# Reading a nanobody interface on a DUF6527 protein

The starting design is a nanobody that sets all three of its CDR loops against a DUF6527 family protein from Burkholderiaceae. Nothing here was measured: every structure and every outcome is a prediction.

Target sequence: MRWPAWILSLLEKLLPARKLEVVEGETLPEKLPRRNLVLLQDSGENWSVGMRCPCGCGQPIELALIPEARPKWRLHVEHSRAPTLSPSIWRKEGCRSHFFLRHGRVEWVRPTDAQR

Starting nanobody: EVQLVESGGGLVQAGGSLRLSCAASGFTFSEAEMDWYRQAPGKQRVVVASIDKDGDPDYSNSVKGRFTISRDNAKNTVYLQMNSLKPEDTAVYYCAATDYDVSRPPAKTYWGQGTQVTVSS

Structure prediction before any mutation:
């Protein structure tokens, strides 16, 4: 179930920044952490990143990082293990969440800006 | 319906320049990844340049420093400026668009018809 916007904003202020957890394998874990992201690595290569949708609906999101994927995302991890993903993440169906992940924190895109 | 129409190809001498354009319609251009691919005779189609919805480009090593991808969201158009052209750049160049929607993997990629670029020595 999607949380109201004011709760989502409050959670970003009160909770610590998300961190990146690395997993070796060919597929993401079936259960993703509630808050942290999982980086799937295989033989030292970054394959994808998994996360639960931060809106409260809990739906899994998988973002491809490999150069052959279309579309692909870029992952940057600071020394604090706080991830940044580019570009924004958008679910056009279901909860319709649209957000940036920057330095482990979610920055929500307003529906007007996303729907232009 | 999605349409991608490339233009700007042609015959050019080695060392010369061309600017390719790709006019897009039928989807939300500002929310798509735009790519330029090329396919030389007898070879696989390969990506040479990509630009994300925020305007951040990425290039293959073979064209880095010589080609520049850009996008104009107001005109629904992506460009490929090709400088210092070499005979090895001879290929059909394709515009491609992929939606960033994460609701339904795998994402669908749309293709243009292609434009021929021929670089003579």

Residues are numbered sequentially along each chain, not by an antibody scheme. The binder's acidic E33, D35, D52 and D58 face a basic stretch of the target formed by R70, K72 and R74. CDR2 also rests on target P87 and S88, while CDR3 covers target P71 and W73 and follows the loop from I89 to E93.

## CDR3 along the target's K92 loop, CDR1 beside its R70

Q: Binder D101 lies against target K92 and hydrogen-bonds to its backbone, but also sits near the like-charged target E93. What does the substitution D101P do?

A: It is predicted to be very damaging, and the starting design remains the baseline, the best design so far. The variant has no reliable pose to inspect. Proline cannot make aspartate's hydrogen bonds and restricts the backbone, which may outweigh any relief from repulsion.

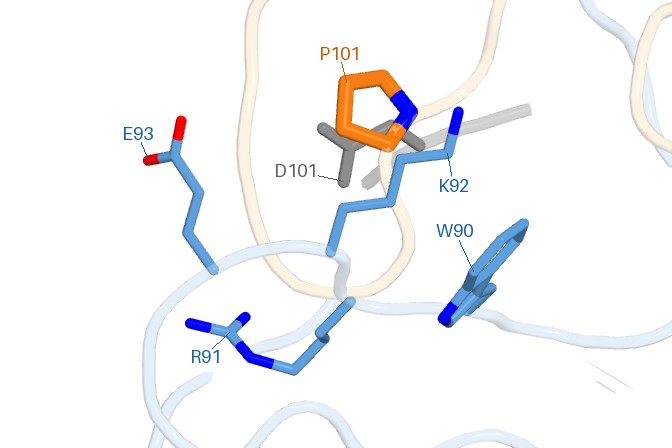
D101P overlaid on the baseline pose near target W90 to E93, with the old side chain gray, the new one orange and target residues blue. In every panel, a dashed line is a polar contact in that particular model; the text counts only contacts that most of the models share.

Q: Binder D35 forms a salt bridge with target R70. How does D35Y fare?

A: The predicted loss is large, and the binder cannot be placed with confidence. A tyrosine ring may be too bulky for the space beside R70.

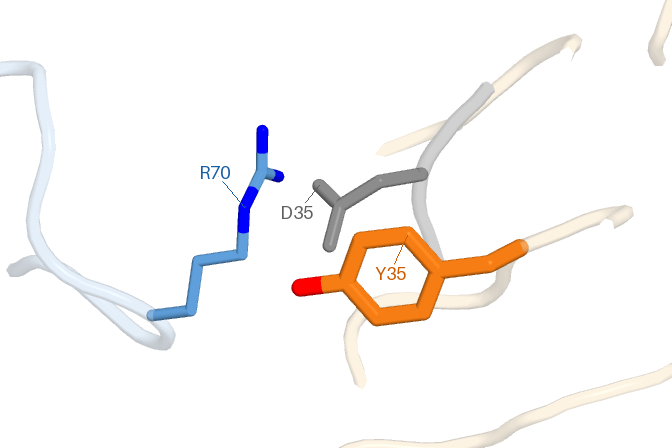
D35Y beside target R70.

Q: Binder S103 touches target E93 and hydrogen-bonds to the backbone of K92 and E93, while binder A107 rests on target P71. What follows from S103R with A107D?

A: The pair makes a much poorer predicted binder, with no dependable pose. Arginine may crowd the loop, or aspartate may sit badly against a nonpolar proline; this trial cannot separate the two.

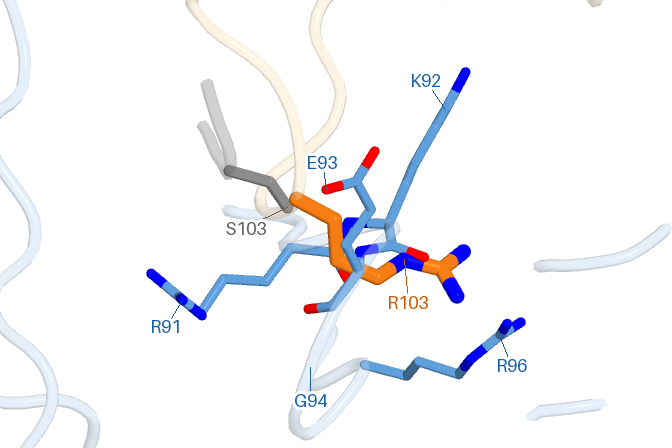
S103R overlaid on the baseline pose, with target R91 to G94 and R96.

Q: What if S103Y alone replaces that backbone-bonding serine, keeping a hydroxyl group?

A: Predicted affinity is lower, and the placement is uncertain. Tyrosine carries its hydroxyl much farther out, probably too far to reproduce serine's bonds.

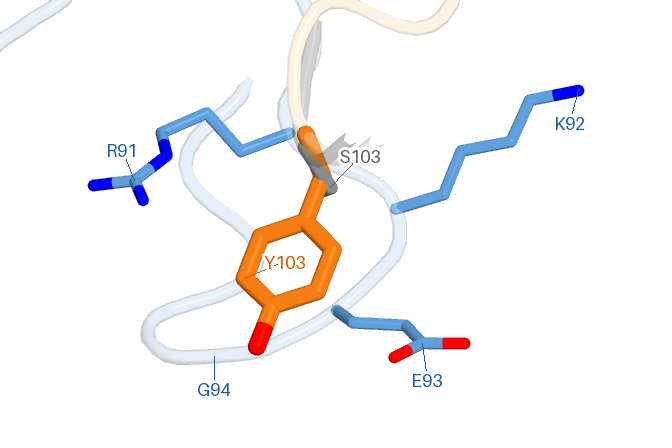
S103Y with target R91 to G94.

Q: Next to S103, binder R104 lies against target E93 and forms a salt bridge with it. How do S103D and R104P do together?

A: They are predicted to be highly damaging, and no trustworthy pose emerges. The pair removes a positive charge near E93, adds a negative one and constrains the loop, any of which could contribute.

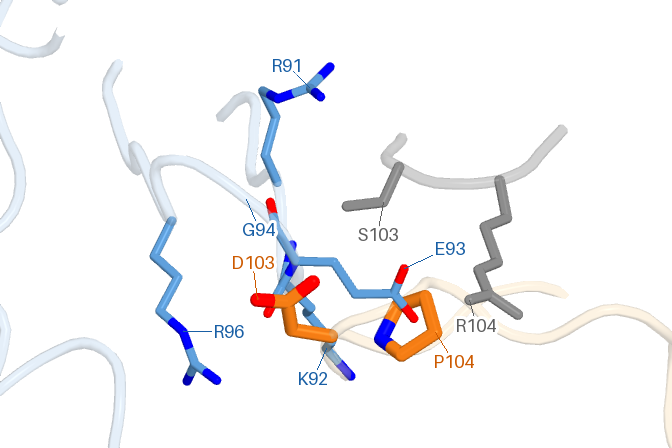
S103D and R104P overlaid on the baseline pose, with target R91 to G94 and R96.

Q: D35Q gives target R70 a neutral amide in place of its salt-bridge partner. What happens?

A: The substitution is predicted to be tolerated, with about the same result as the baseline, which keeps D35. Glutamine still touches R70. Set beside D35Y, this suggests that size or shape matters more here than charge.

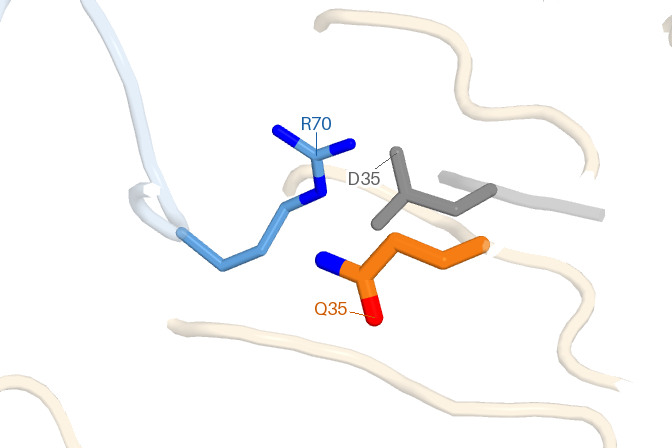
D35Q beside target R70.

## Around the target's P87 and basic stretch

Q: Binder Y100 nestles against target P71, W73 and P87. What is the effect of removing its hydroxyl with Y100F?

A: The variant is a poorer predicted binder. The ring keeps the same neighbors, while binder E33 loses contact with target P71 and binder V47 meets target R70. These contacts do not clearly explain the loss.

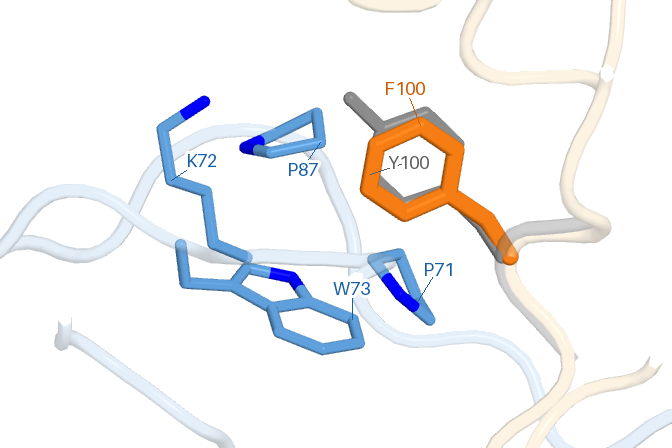
Y100F among target P71, K72, W73 and P87.

Q: Binder D54 in CDR2 touches target P87. What does lengthening it with D54E do?

A: This brings a predicted gain, and E54 joins the baseline. It touches both P87 and F100 of the target, and binder V47 meets target R70. The extra reach may help while preserving the charge.

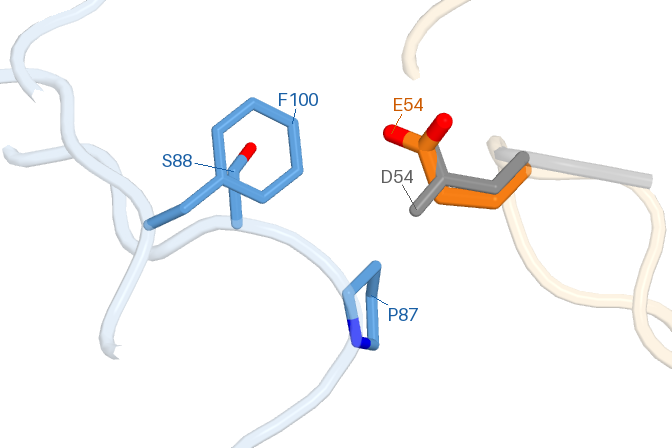
D54E with target P87, S88 and F100.

Q: Binder E33 forms a salt bridge with target R70, touches P71 and hydrogen-bonds to the K72 backbone. How does E33R compare?

A: Predicted affinity is far lower, with no credible pose. A long, positive side chain is probably repelled by the target's R70 and K72.

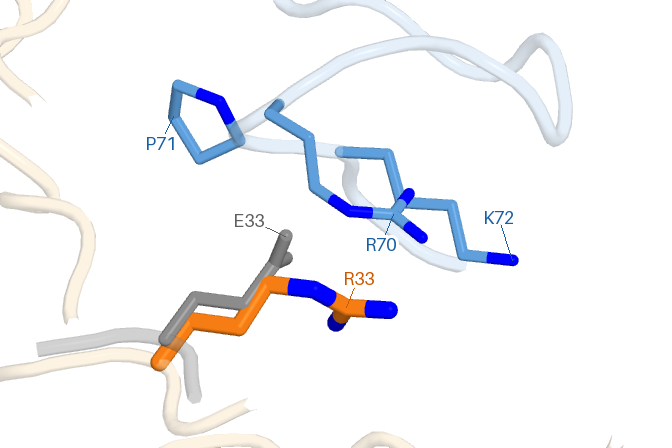
E33R with target R70, P71 and K72.

Q: E33Q neutralizes that same glutamate, and D58E lengthens the binder acid paired with target K72. What do they do together?

A: The combination is predicted to be advantageous, and both are carried forward. Q33 gives up the R70 salt bridge and the P71 contact but keeps its bond to the K72 backbone. E58 pairs with both K72 and R74, and binder K53 gains a bond to the backbone of target S88. The wider charge pairing may be responsible, though neither substitution is tested alone.

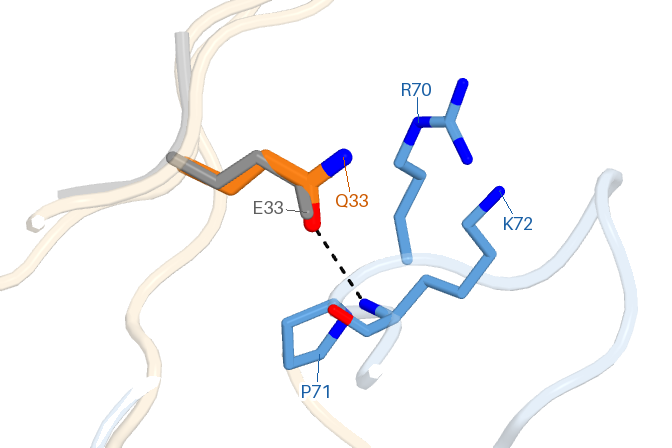
E33Q with target R70, P71 and K72.

## CDR3 against the target's W73 and R91

Q: In this baseline, binder S103 touches target R91 and E93 and bonds to the E93 backbone. What comes of S103K?

A: A large predicted loss follows, and the pose is unreliable. Lysine could in principle pair with E93, but its length may not fit, and R91 may repel it.

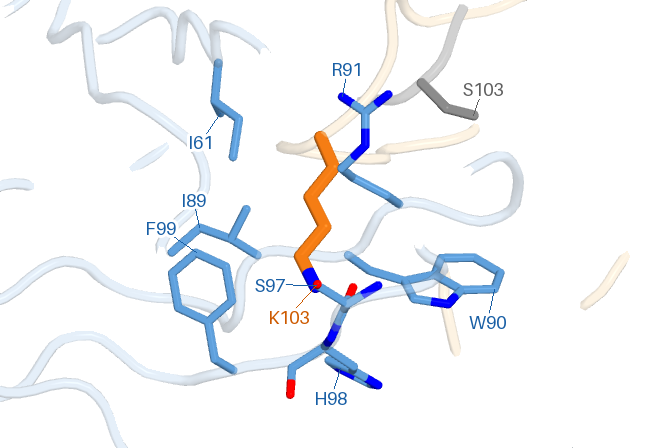
S103K overlaid on the baseline pose, with target I61, I89 to R91 and S97 to F99.

Q: How does the opposite charge, S103E, do between target R91 and E93?

A: It is predicted to be damaging. E103 forms a salt bridge with R91, but binder D101 and V102 lose their hydrogen bonds to the backbone of target K92 and W90. Since every replacement tried here is larger than serine, a small residue probably lets the two loops lie close.

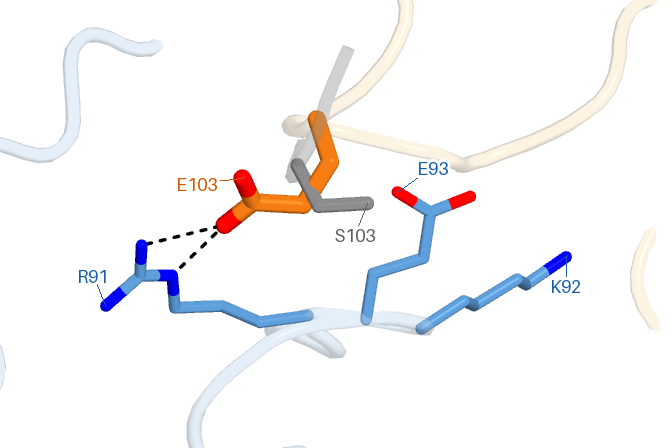
S103E with target R91, K92 and E93.

Q: Binder V102 contacts target W73 and R91, and its backbone hydrogen-bonds to that of W90. What does one more carbon, through V102I, change?

A: It yields a better predicted binder, which becomes the baseline. I102 keeps those interactions and adds packing against target I61 and W90, likely filling a hydrophobic space more fully. Elsewhere, binder S103 regains its bond to the target K92 backbone, while some contacts lapse, including that of binder E54 with target F100.

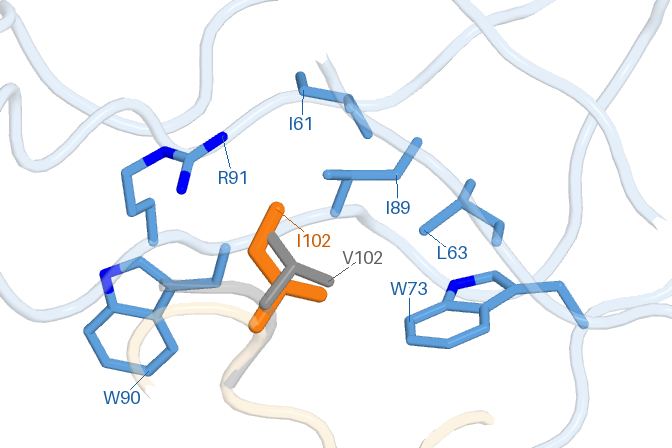
V102I among target I61, L63, W73 and I89 to R91.

## Around the target's S88 and W90

Q: Binder K53 rests on target P87 and S88 and hydrogen-bonds to S88, while binder E58 pairs with target K72 and R74. What results from K53F with E58D?

A: Predicted affinity is much lower. F53 retains only P87 and D58 only K72, although binder E31 gains a salt bridge to target K92. Losing the S88 bonds, the R74 pairing or both could account for the drop.

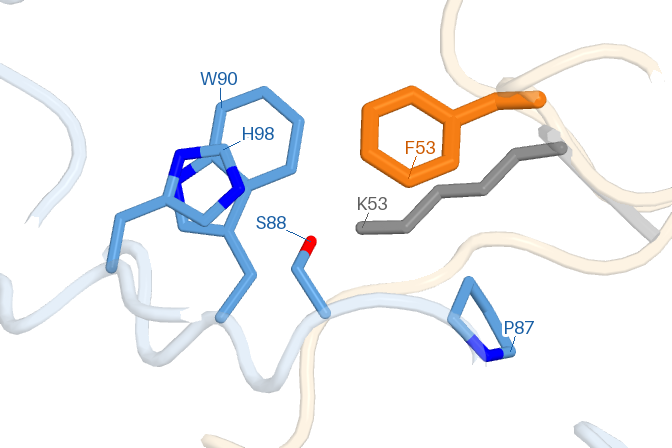
K53F with target P87, S88, W90 and H98.

Q: Binder D101 still touches target K92 and bonds to its backbone. How does D101Y fare?

A: It is a far poorer predicted binder. The ring lies against target W90 and K92, but the surroundings shift. Binder I102 trades target I61 for L63 and gains a backbone bond to K92, while binder D99 loses its salt bridge to K92 and positions 101 and 103 lose their hydrogen bonds to it. The new contacts apparently cannot replace that polar network.

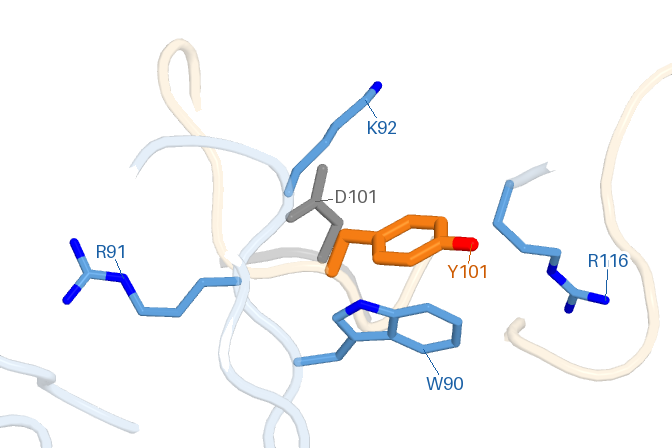
D101Y with target W90, R91, K92 and R116.

Q: Binder E31 touches target W90, and binder T98 touches target R70 and P71. What do E31I and T98S do together?

A: They are predicted to be tolerated, with little net change, and the baseline stands. I31 contacts W90 and K92, and S98 keeps threonine's partners. Added contacts may be offset by the loss of salt bridges from binder E58 to target R74 and from binder D99 to target K92.

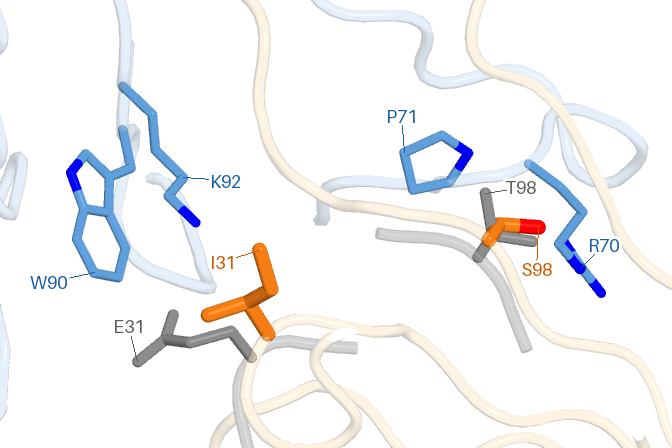
E31I and T98S with target R70, P71, W90 and K92.

## The whole interface

The best design carries E33Q, D54E, D58E and V102I. It is a far better predicted binder than the start, with a confidently modelled interface.

Final nanobody: EVQLVESGGGLVQAGGSLRLSCAASGFTFSEAQMDWYRQAPGKQRVVVASIDKEGDPEYSNSVKGRFTISRDNAKNTVYLQMNSLKPEDTAVYYCAATDYDISRPPAKTYWGQGTQVTVSS

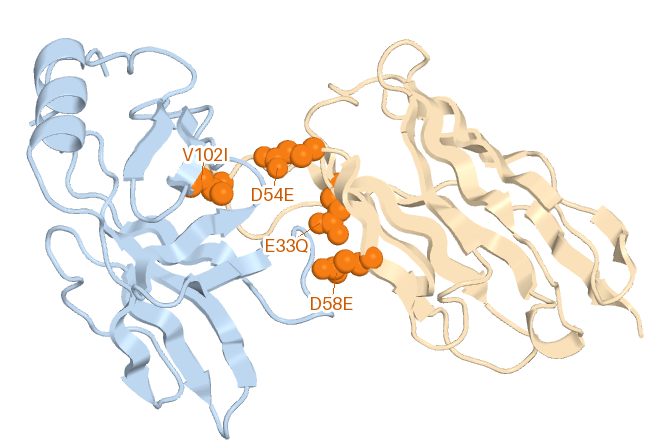
The final complex, with the target pale blue, the binder pale orange and side chains that differ from the start as orange spheres.

The predictions favor a CDR3 that combines hydrophobic packing with close backbone bonding. Binder Y100 covers target P71, W73 and P87, and does better than phenylalanine. Isoleucine at 102 reaches target I61, W73 and W90. Around them, the short, polar D101 and S103 bond to the target backbone, while D99 and R104 pair with target K92 and E93.

Toward the basic stretch, the favored design presents acids: binder D52, D56 and E58 meet target R74, and E58 also reaches K72. Binder K53 and E54 hydrogen-bond to target S88. Near target R70, either an acid or glutamine appears workable at binder position 33 or 35, though the two glutamines are not tried together.

The predictions argue against arginine at 33, tyrosine at 35, proline or tyrosine at 101, and larger side chains at 103. On this target, a new contact seems to be worth having mainly when the neighboring hydrogen bonds survive it.